# Reshaping a nanobody against the RNase III RNA-binding domain

A histidine sits in a loop between two strands of the double-stranded RNA-binding domain (DRBM) of Escherichia coli ribonuclease 3. Together with a run of hydrophobic strand residues and a pair of arginines on a nearby helix, it marks the site addressed by the nanobody described here.

Target sequence: DPKTRLQEYLQGRHLPLPTYLVVQVRGEAHDQEFTIHCQVSGLSEPVVGTGSSRRKAEQAAAEQALKKLEL

Starting nanobody: QLQLVETGGGLVKPGGSLRLSCVVSGFPLSLYFMAWVRQAPGKELEWVSSILSHLGLTYYEDSVKGRFTISTDNAKNTLYLQMSSLKPEDTAVYYCARDLDGPSKDEDSYDHWGQGTQVTVSS

Predicted complex (target, then binder):
Amino acid sequence: DPKTRLQEYLQGRHLPLPTYLVVQVRGEAHDQEFTIHCQVSGLSEPVVGTGSSRRKAEQAAAEQALKKLEL
Amino acid sequence: QLQLVETGGGLVKPGGSLRLSCVVSGFPLSLYFMAWVRQAPGKELEWVSSILSHLGLTYYEDSVKGRFTISTDNAKNTLYLQMSSLKPEDTAVYYCARDLDGPSKDEDSYDHWGQGTQVTVSS
Repeated sequence: DPKTRLQEYLQGRHLPLPTYLVVQVRGEAHDQEFTIHCQVSGLSEPVVGTGSSRRKAEQAAAEQALKKLEL
Repeated sequence: QLQLVETGGGLVKPGGSLRLSCVVSGFPLSLYFMAWVRQAPGKELEWVSSILSHLGLTYYEDSVKGRFTISTDNAKNTLYLQMSSLKPEDTAVYYCARDLDGPSKDEDSYDHWGQGTQVTVSS
């Protein structure tokens, strides 16, 4: 799972764990879109993820962070 | 050690008001979805209201809109539910809970709960 992989990557390099912040929620209760910023050591700007729940948006942000770190 | 403690329940007549409090320790409540969830005797848990206070977002179940107000006092790390125009069908044990996902009818997203406070609305 991307959050766990990102955490393991950072810990292996003795870097701080990522931080996740909900920056926007759109829609009604039970039909929402969450926007999450993930701040990661080694990236100058937060990585953005979206999803239908907070946890899904966090996973999406972590997946994008892994992609950016591999480049 | 995360702890949520509800107070403020009691017996009130229809049309009355109560304010519930939930004192939170172990995390800053403003950064998490916080919810009130209730359970009437013999019934399933029912989501009532949620707040994400750092974005100023509040959500209410339809049957309580206009009667209940969720709020926080971040300096006291305390969540509130102001209930007015109470009806017998509001009778329930009221729980505060931390929600990992956001407002939902599904209670599997809650990772920490208080022990609840009883609200009884009866003539």

All structures and shifts in binding were computed, and none was measured. Residues are numbered sequentially along each chain, not by an antibody scheme. Each candidate was built on the best design so far, called the working design, and compared with it.

In the starting model, the nanobody's CDR2 loop lay along the target's strand from Leu21 to Val25. CDR1 met the target's Phe34 and Arg54, while CDR3 reached from its Arg55 to that loop histidine, His30.

## 1. Leu100 to aspartate

Aspartate in place of Leu100 in CDR3 was predicted to leave the complex about as stable as before. The leucine had rested against the target's Arg55. A carboxylate could pair with that arginine, but the candidate's placement was too uncertain to tell, and leucine stayed.

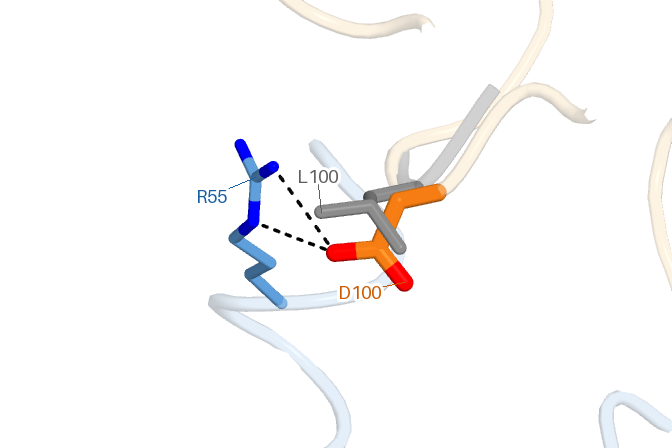
Binder Leu100 (gray) and its aspartate replacement (orange), with the target's Arg55 (blue). In every panel, a dashed line is a polar contact in that particular model; the discussion ignores those that don't recur across predictions.

## 2. Leu31 to tyrosine

Tyrosine in place of Leu31 in CDR1 made no appreciable difference to predicted stability and was not kept. Leucine had hydrogen-bonded to the target's Arg54 through its backbone, which a tyrosine could also do. The model gave no reliable position for the new ring.

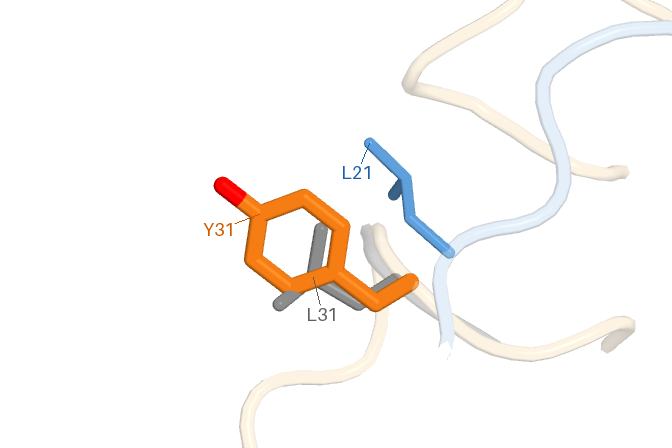
Tyrosine in place of binder Leu31, with the target's Leu21.

## 3. Leu31 to proline

With proline in place of Leu31, predicted stability was essentially unchanged. Proline restricts the backbone and lacks an amide hydrogen, so the loop apparently tolerated both features. Whether the bond to the target's Arg54 survived was unresolved, and the working design kept leucine.

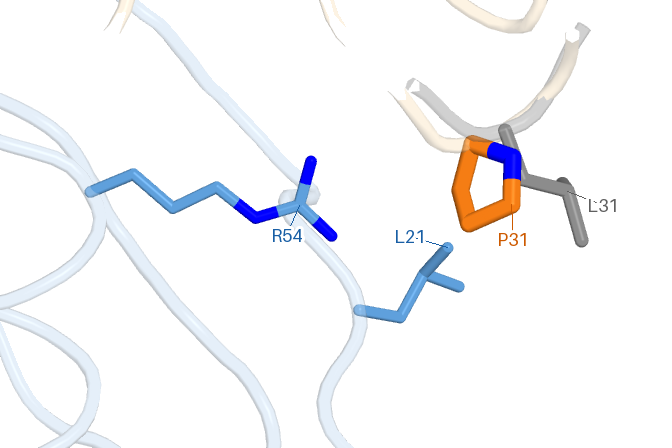
Proline in place of binder Leu31, with the target's Leu21 and Arg54.

## 4. Leu100 to lysine

Lysine in place of Leu100 was predicted to destabilize the complex and was dropped. It put a positive charge where leucine had touched the target's positively charged Arg55. Repulsion would explain why it fared worse than aspartate, though there was no dependable structure to check.

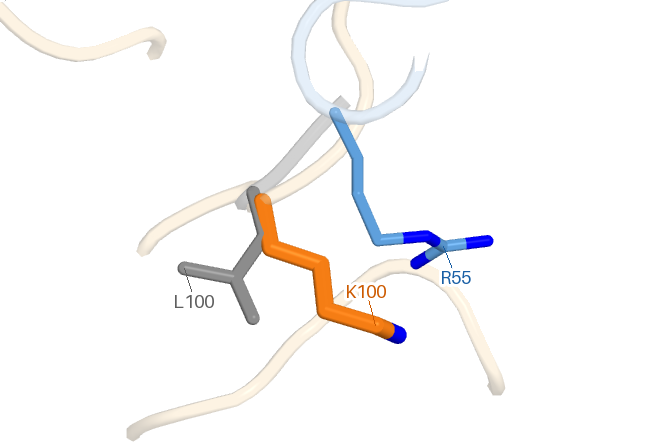
Lysine in place of binder Leu100, with the target's Arg55.

## 5. Lys105 to tyrosine

Tyrosine in place of Lys105 in CDR3 was predicted to stabilize the complex, and it entered the working design. Both side chains lay against the target's His30. An aromatic ring probably offered the histidine a broader, more rigid surface than the flexible lysine had.

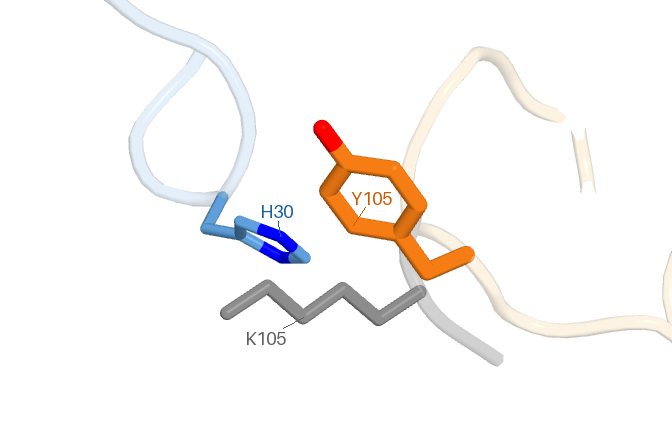
Tyrosine in place of binder Lys105, with the target's His30.

## 6. Tyr59 to lysine

Lysine in place of Tyr59 in CDR2 was predicted to destabilize the complex greatly, so tyrosine stayed. It had hydrogen-bonded to the target's Gln32. The lysine candidate could not be placed reliably, but a flexible, charged chain was probably a poor substitute for a hydroxyl held on a rigid ring.

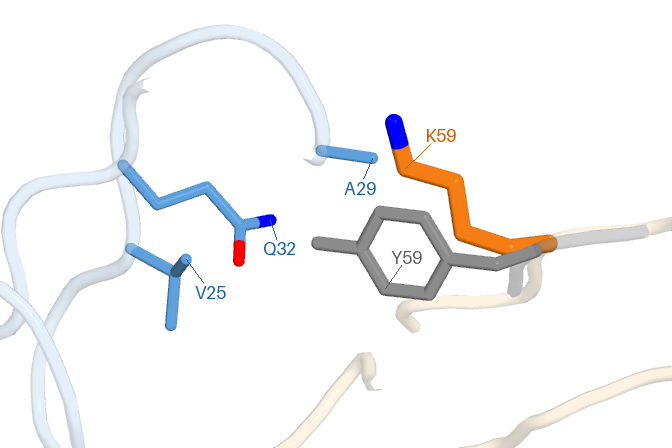
Lysine in place of binder Tyr59, with the target's Val25, Ala29 and Gln32.

## 7. Tyr32 to glutamine

Glutamine in place of the binder's Tyr32 left predicted stability about level and was not adopted. The CDR1 tyrosine had leaned on the target's Arg54, which glutamine only grazed. Gains elsewhere, including framework Trp47 against the target's Ala29 and His30, may have offset the loss.

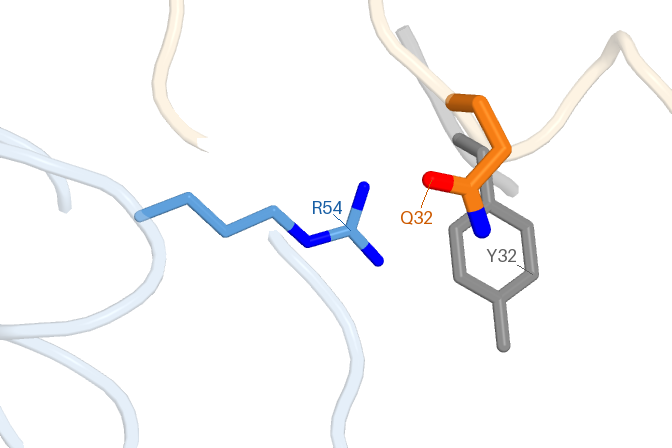
Glutamine in place of binder Tyr32, with the target's Arg54.

## 8. Tyr59 to phenylalanine

Phenylalanine in place of Tyr59 was predicted to destabilize the complex, though less than lysine had, and was discarded. It retained the ring but lacked the hydroxyl for bonding to the target's Gln32. Its geometry was uncertain, yet the comparison suggested that ring and hydroxyl both contributed.

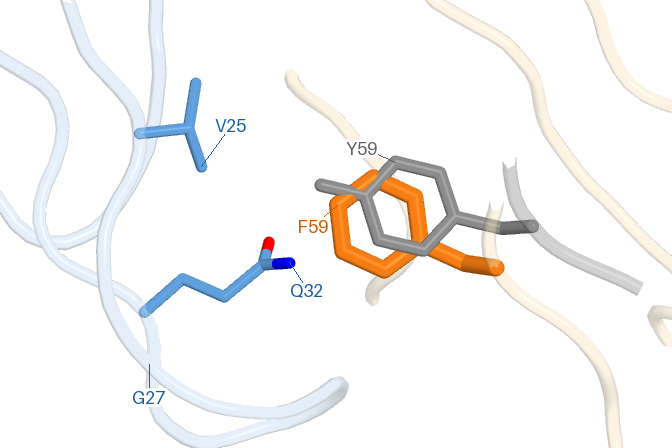
Phenylalanine in place of binder Tyr59, with the target's Val25, Gly27 and Gln32.

## 9. Leu31 to asparagine

Asparagine in place of Leu31 was predicted neither to stabilize nor to destabilize the complex. It preserved the backbone bond to the target's Arg54 and added a hydrogen bond to the backbone of the target's Tyr20. Such a bond may do little more than replace one to water. Leucine remained.

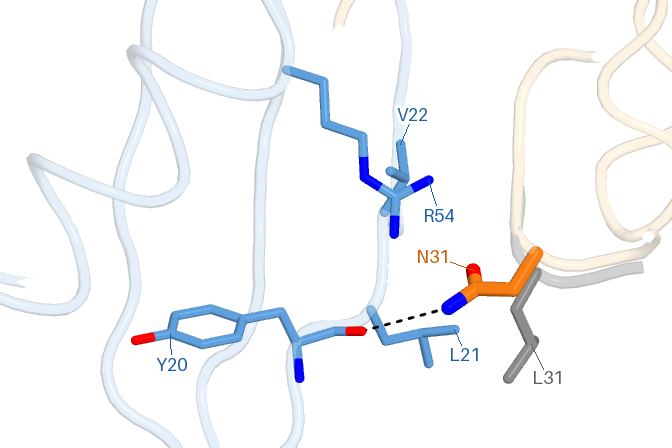
Asparagine in place of binder Leu31, with the target's Tyr20, Leu21, Val22 and Arg54.

## 10. Pro103 to alanine

Alanine in place of Pro103 in CDR3 was predicted to stabilize the complex and was carried forward. In the working design, proline had only brushed the target's Ala29 and Gln32. Alanine settled against the former and hydrogen-bonded to the latter through its backbone.

Removing proline's ring frees an amide hydrogen and loosens the chain, which plausibly improved the fit. Elsewhere, binder His54 gained contact with the target's Val22, while binder Asp101 lost a backbone bond to the target's Arg54.

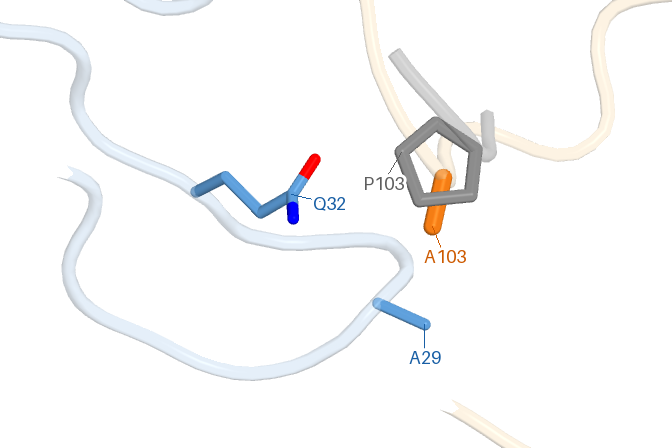
Alanine in place of binder Pro103, with the target's Ala29 and Gln32.

## 11. Tyr59 to asparagine

Asparagine in place of Tyr59 was predicted to destabilize the complex severely and was rejected. Tyrosine had touched the target's Ala29 while bonding to its Gln32. No trustworthy arrangement emerged for asparagine, which can form hydrogen bonds but probably lacked the necessary reach and surface.

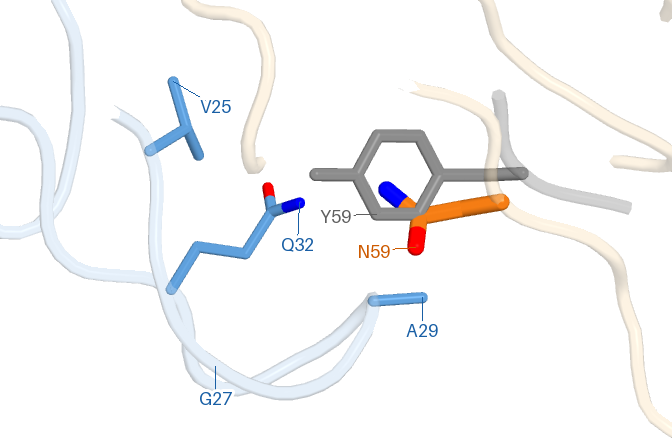
Asparagine in place of binder Tyr59, with the target's Val25, Gly27, Ala29 and Gln32.

## 12. Ser104 to glycine

Glycine in place of Ser104 in CDR3 was predicted to stabilize the complex greatly, and it joined the working design. Serine had scarcely reached the target's His30, whereas glycine's backbone hydrogen-bonded to it. Next door, binder Tyr105 gained contact with the target's Gln32 and hydrogen bonds to the target backbone at Gln32 and Ser52.

Glycine allows backbone angles that other residues resist, so it probably let the loop settle closer and present its tyrosine more effectively.

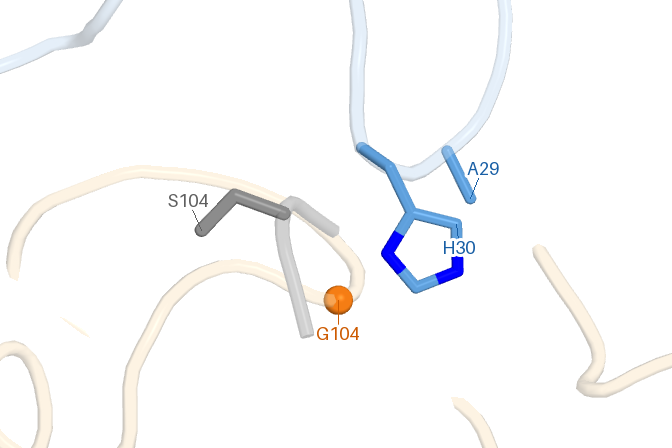
Glycine in place of binder Ser104, with the target's Ala29 and His30.

## 13. Leu100 to aspartate, revisited

Aspartate in place of Leu100, now on the updated working design, was predicted to destabilize the complex sharply and was not kept. It traded leucine's packing against the target's Arg55 for a salt bridge. Neighboring Asp101 gained bonds to the target's Arg54 backbone but lost packing against its Ser53, and binder Trp47 and Leu52 also lost contacts.

The same change had been neutral earlier, so the remodelled CDR3 may have been less able to accommodate it.

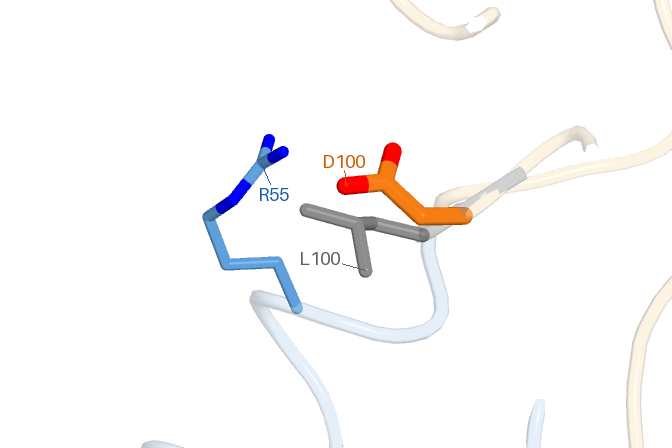
Aspartate in place of binder Leu100, with the target's Arg55.

## 14. Asp101 to glutamate

Glutamate in place of Asp101 in CDR3 was predicted to destabilize the complex strongly, so aspartate stayed. Both residues hydrogen-bonded to the target's Ser53 and Arg55 backbone and formed a salt bridge with that arginine. However, binder His54, Leu100 and Tyr105 lost packing against the target's Val22, Arg55 and His30, respectively. Holding the same bonds with a longer side chain probably displaced the surrounding interface.

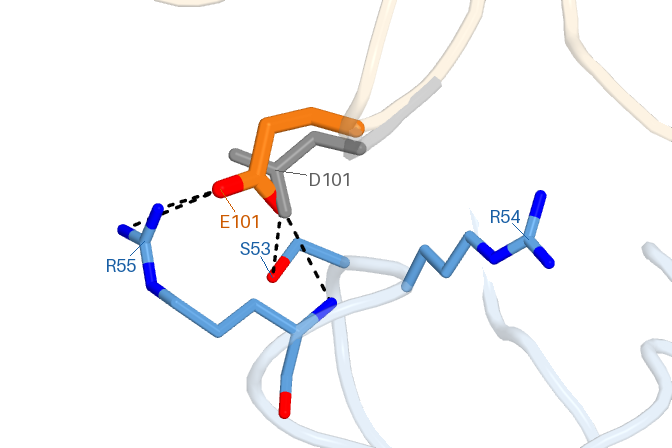
Glutamate in place of binder Asp101, with the target's Ser53, Arg54 and Arg55.

## 15. Ala103 to asparagine

Asparagine in place of Ala103 was predicted to destabilize the complex by a wide margin and was set aside. Alanine had nestled against the target's Ala29, with its backbone bonded to the target's His30 and Gln32. Asparagine merely skimmed these residues, suggesting that a larger, polar side chain did not fit so close to the loop.

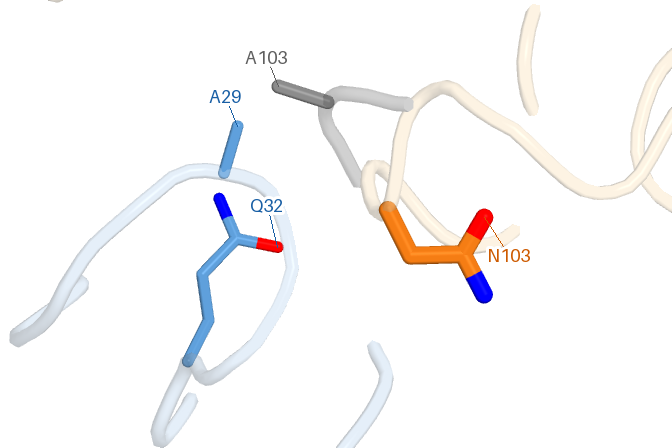
Asparagine in place of binder Ala103, with the target's Ala29 and Gln32.

## 16. Gly104 to asparagine

With asparagine in place of Gly104, the complex was predicted to be greatly destabilized. The backbone bond to the target's His30 disappeared, and asparagine found no lasting partner. Since serine had also done worse here, the position seemed to need glycine's small size or flexibility. Glycine was retained.

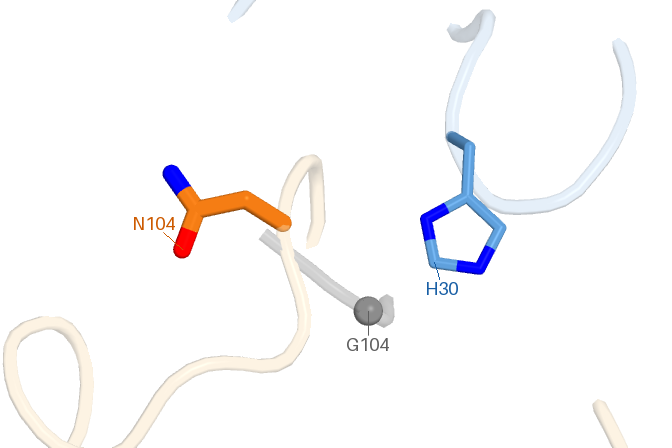
Asparagine in place of binder Gly104, with the target's His30.

## 17. Leu31 to asparagine, revisited

Asparagine in place of Leu31 was this time predicted to destabilize the complex and was dropped. The backbone bond to the target's Arg54 persisted, but the earlier bond to its Tyr20 did not appear. Binder Trp47 and Tyr105 lost packing against the target's His30, as did binder His54 against the target's Val22. The local contacts did not explain these distant losses.

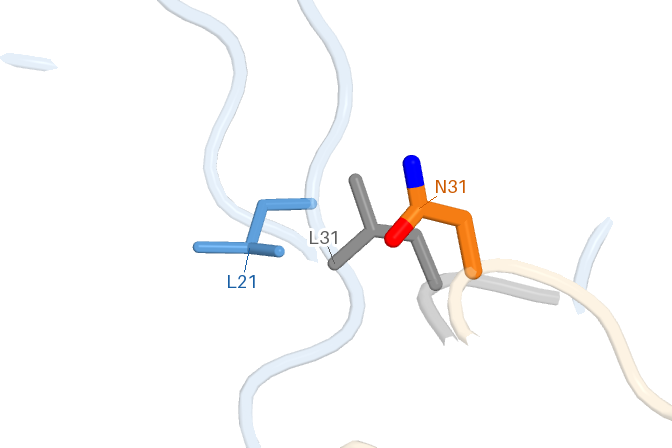
Asparagine in place of binder Leu31, with the target's Leu21.

## 18. Leu57 to valine

Valine in place of Leu57 in CDR2 was predicted to destabilize the complex severely, and leucine stayed. Leucine had reached the target's Val25, while the shorter valine made no consistent contact. Nearby, binder Tyr59 gave up its bond to the target's Gln32 for one to the target's Gly27 backbone. Leucine's length may therefore have supported both the hydrophobic contact and the tyrosine's position.

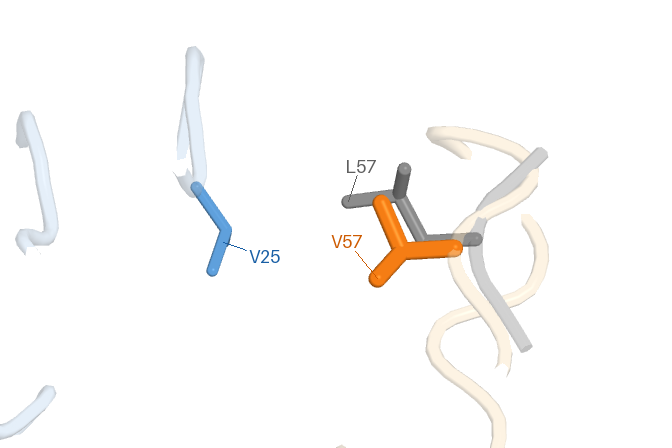
Valine in place of binder Leu57, with the target's Val25.

## 19. His54 to asparagine

Asparagine in place of the binder's His54 had little effect on predicted stability and was not adopted. The CDR2 histidine had lain against the target's Leu21 and Val22 and bonded to the latter's backbone. Asparagine only grazed Leu21, and binder Leu52 and Leu55 also lost contacts with the strand. Why these losses cost so little was unclear.

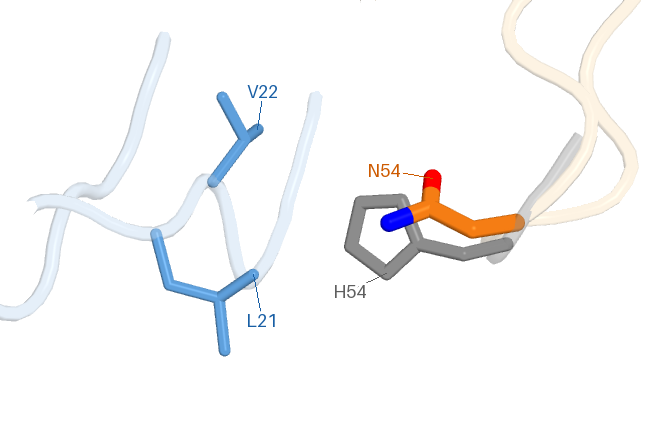
Asparagine in place of binder His54, with the target's Leu21 and Val22.

## The final design and what the target favors

The best design carried tyrosine in place of Lys105, alanine in place of Pro103 and glycine in place of Ser104. Together, these changes were predicted to stabilize the complex greatly relative to the start, with moderate confidence in the modelled interface.

Final nanobody: QLQLVETGGGLVKPGGSLRLSCVVSGFPLSLYFMAWVRQAPGKELEWVSSILSHLGLTYYEDSVKGRFTISTDNAKNTLYLQMSSLKPEDTAVYYCARDLDGAGYDEDSYDHWGQGTQVTVSS

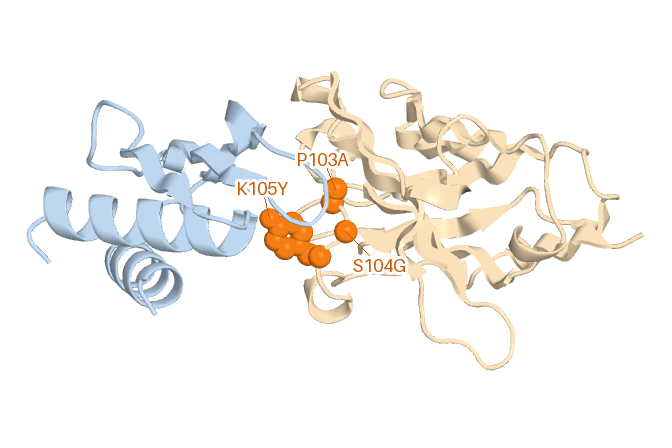
The final complex, with the target pale blue, the binder pale orange and the changed side chains as orange spheres.

At the target's His30 loop, the predictions favored a close approach by the binder's backbone: small alanine at 103, glycine at 104, and a tyrosine at 105 able to pack and hydrogen-bond. They also favored tyrosine at binder position 59, apparently for both its ring and its hydroxyl. At the target's Ser53 and Arg55, the preference was for a short acidic side chain at binder position 101, with leucine beside it at 100. On the strand, it was for a hydrophobic residue at binder position 57 long enough to reach the target's Val25.

Binder positions 32 and 54 tolerated the changes tried, as 31 usually did, but none offered a gain. The predictions argued against asparagine at 103 or 104, charge at 100, a longer acid at 101, a shorter side chain at 57 and the replacement of Tyr59. A new salt bridge or hydrogen bond was not enough in itself, and the favored designs seemed to be those that let the whole CDR3 loop sit close to the target.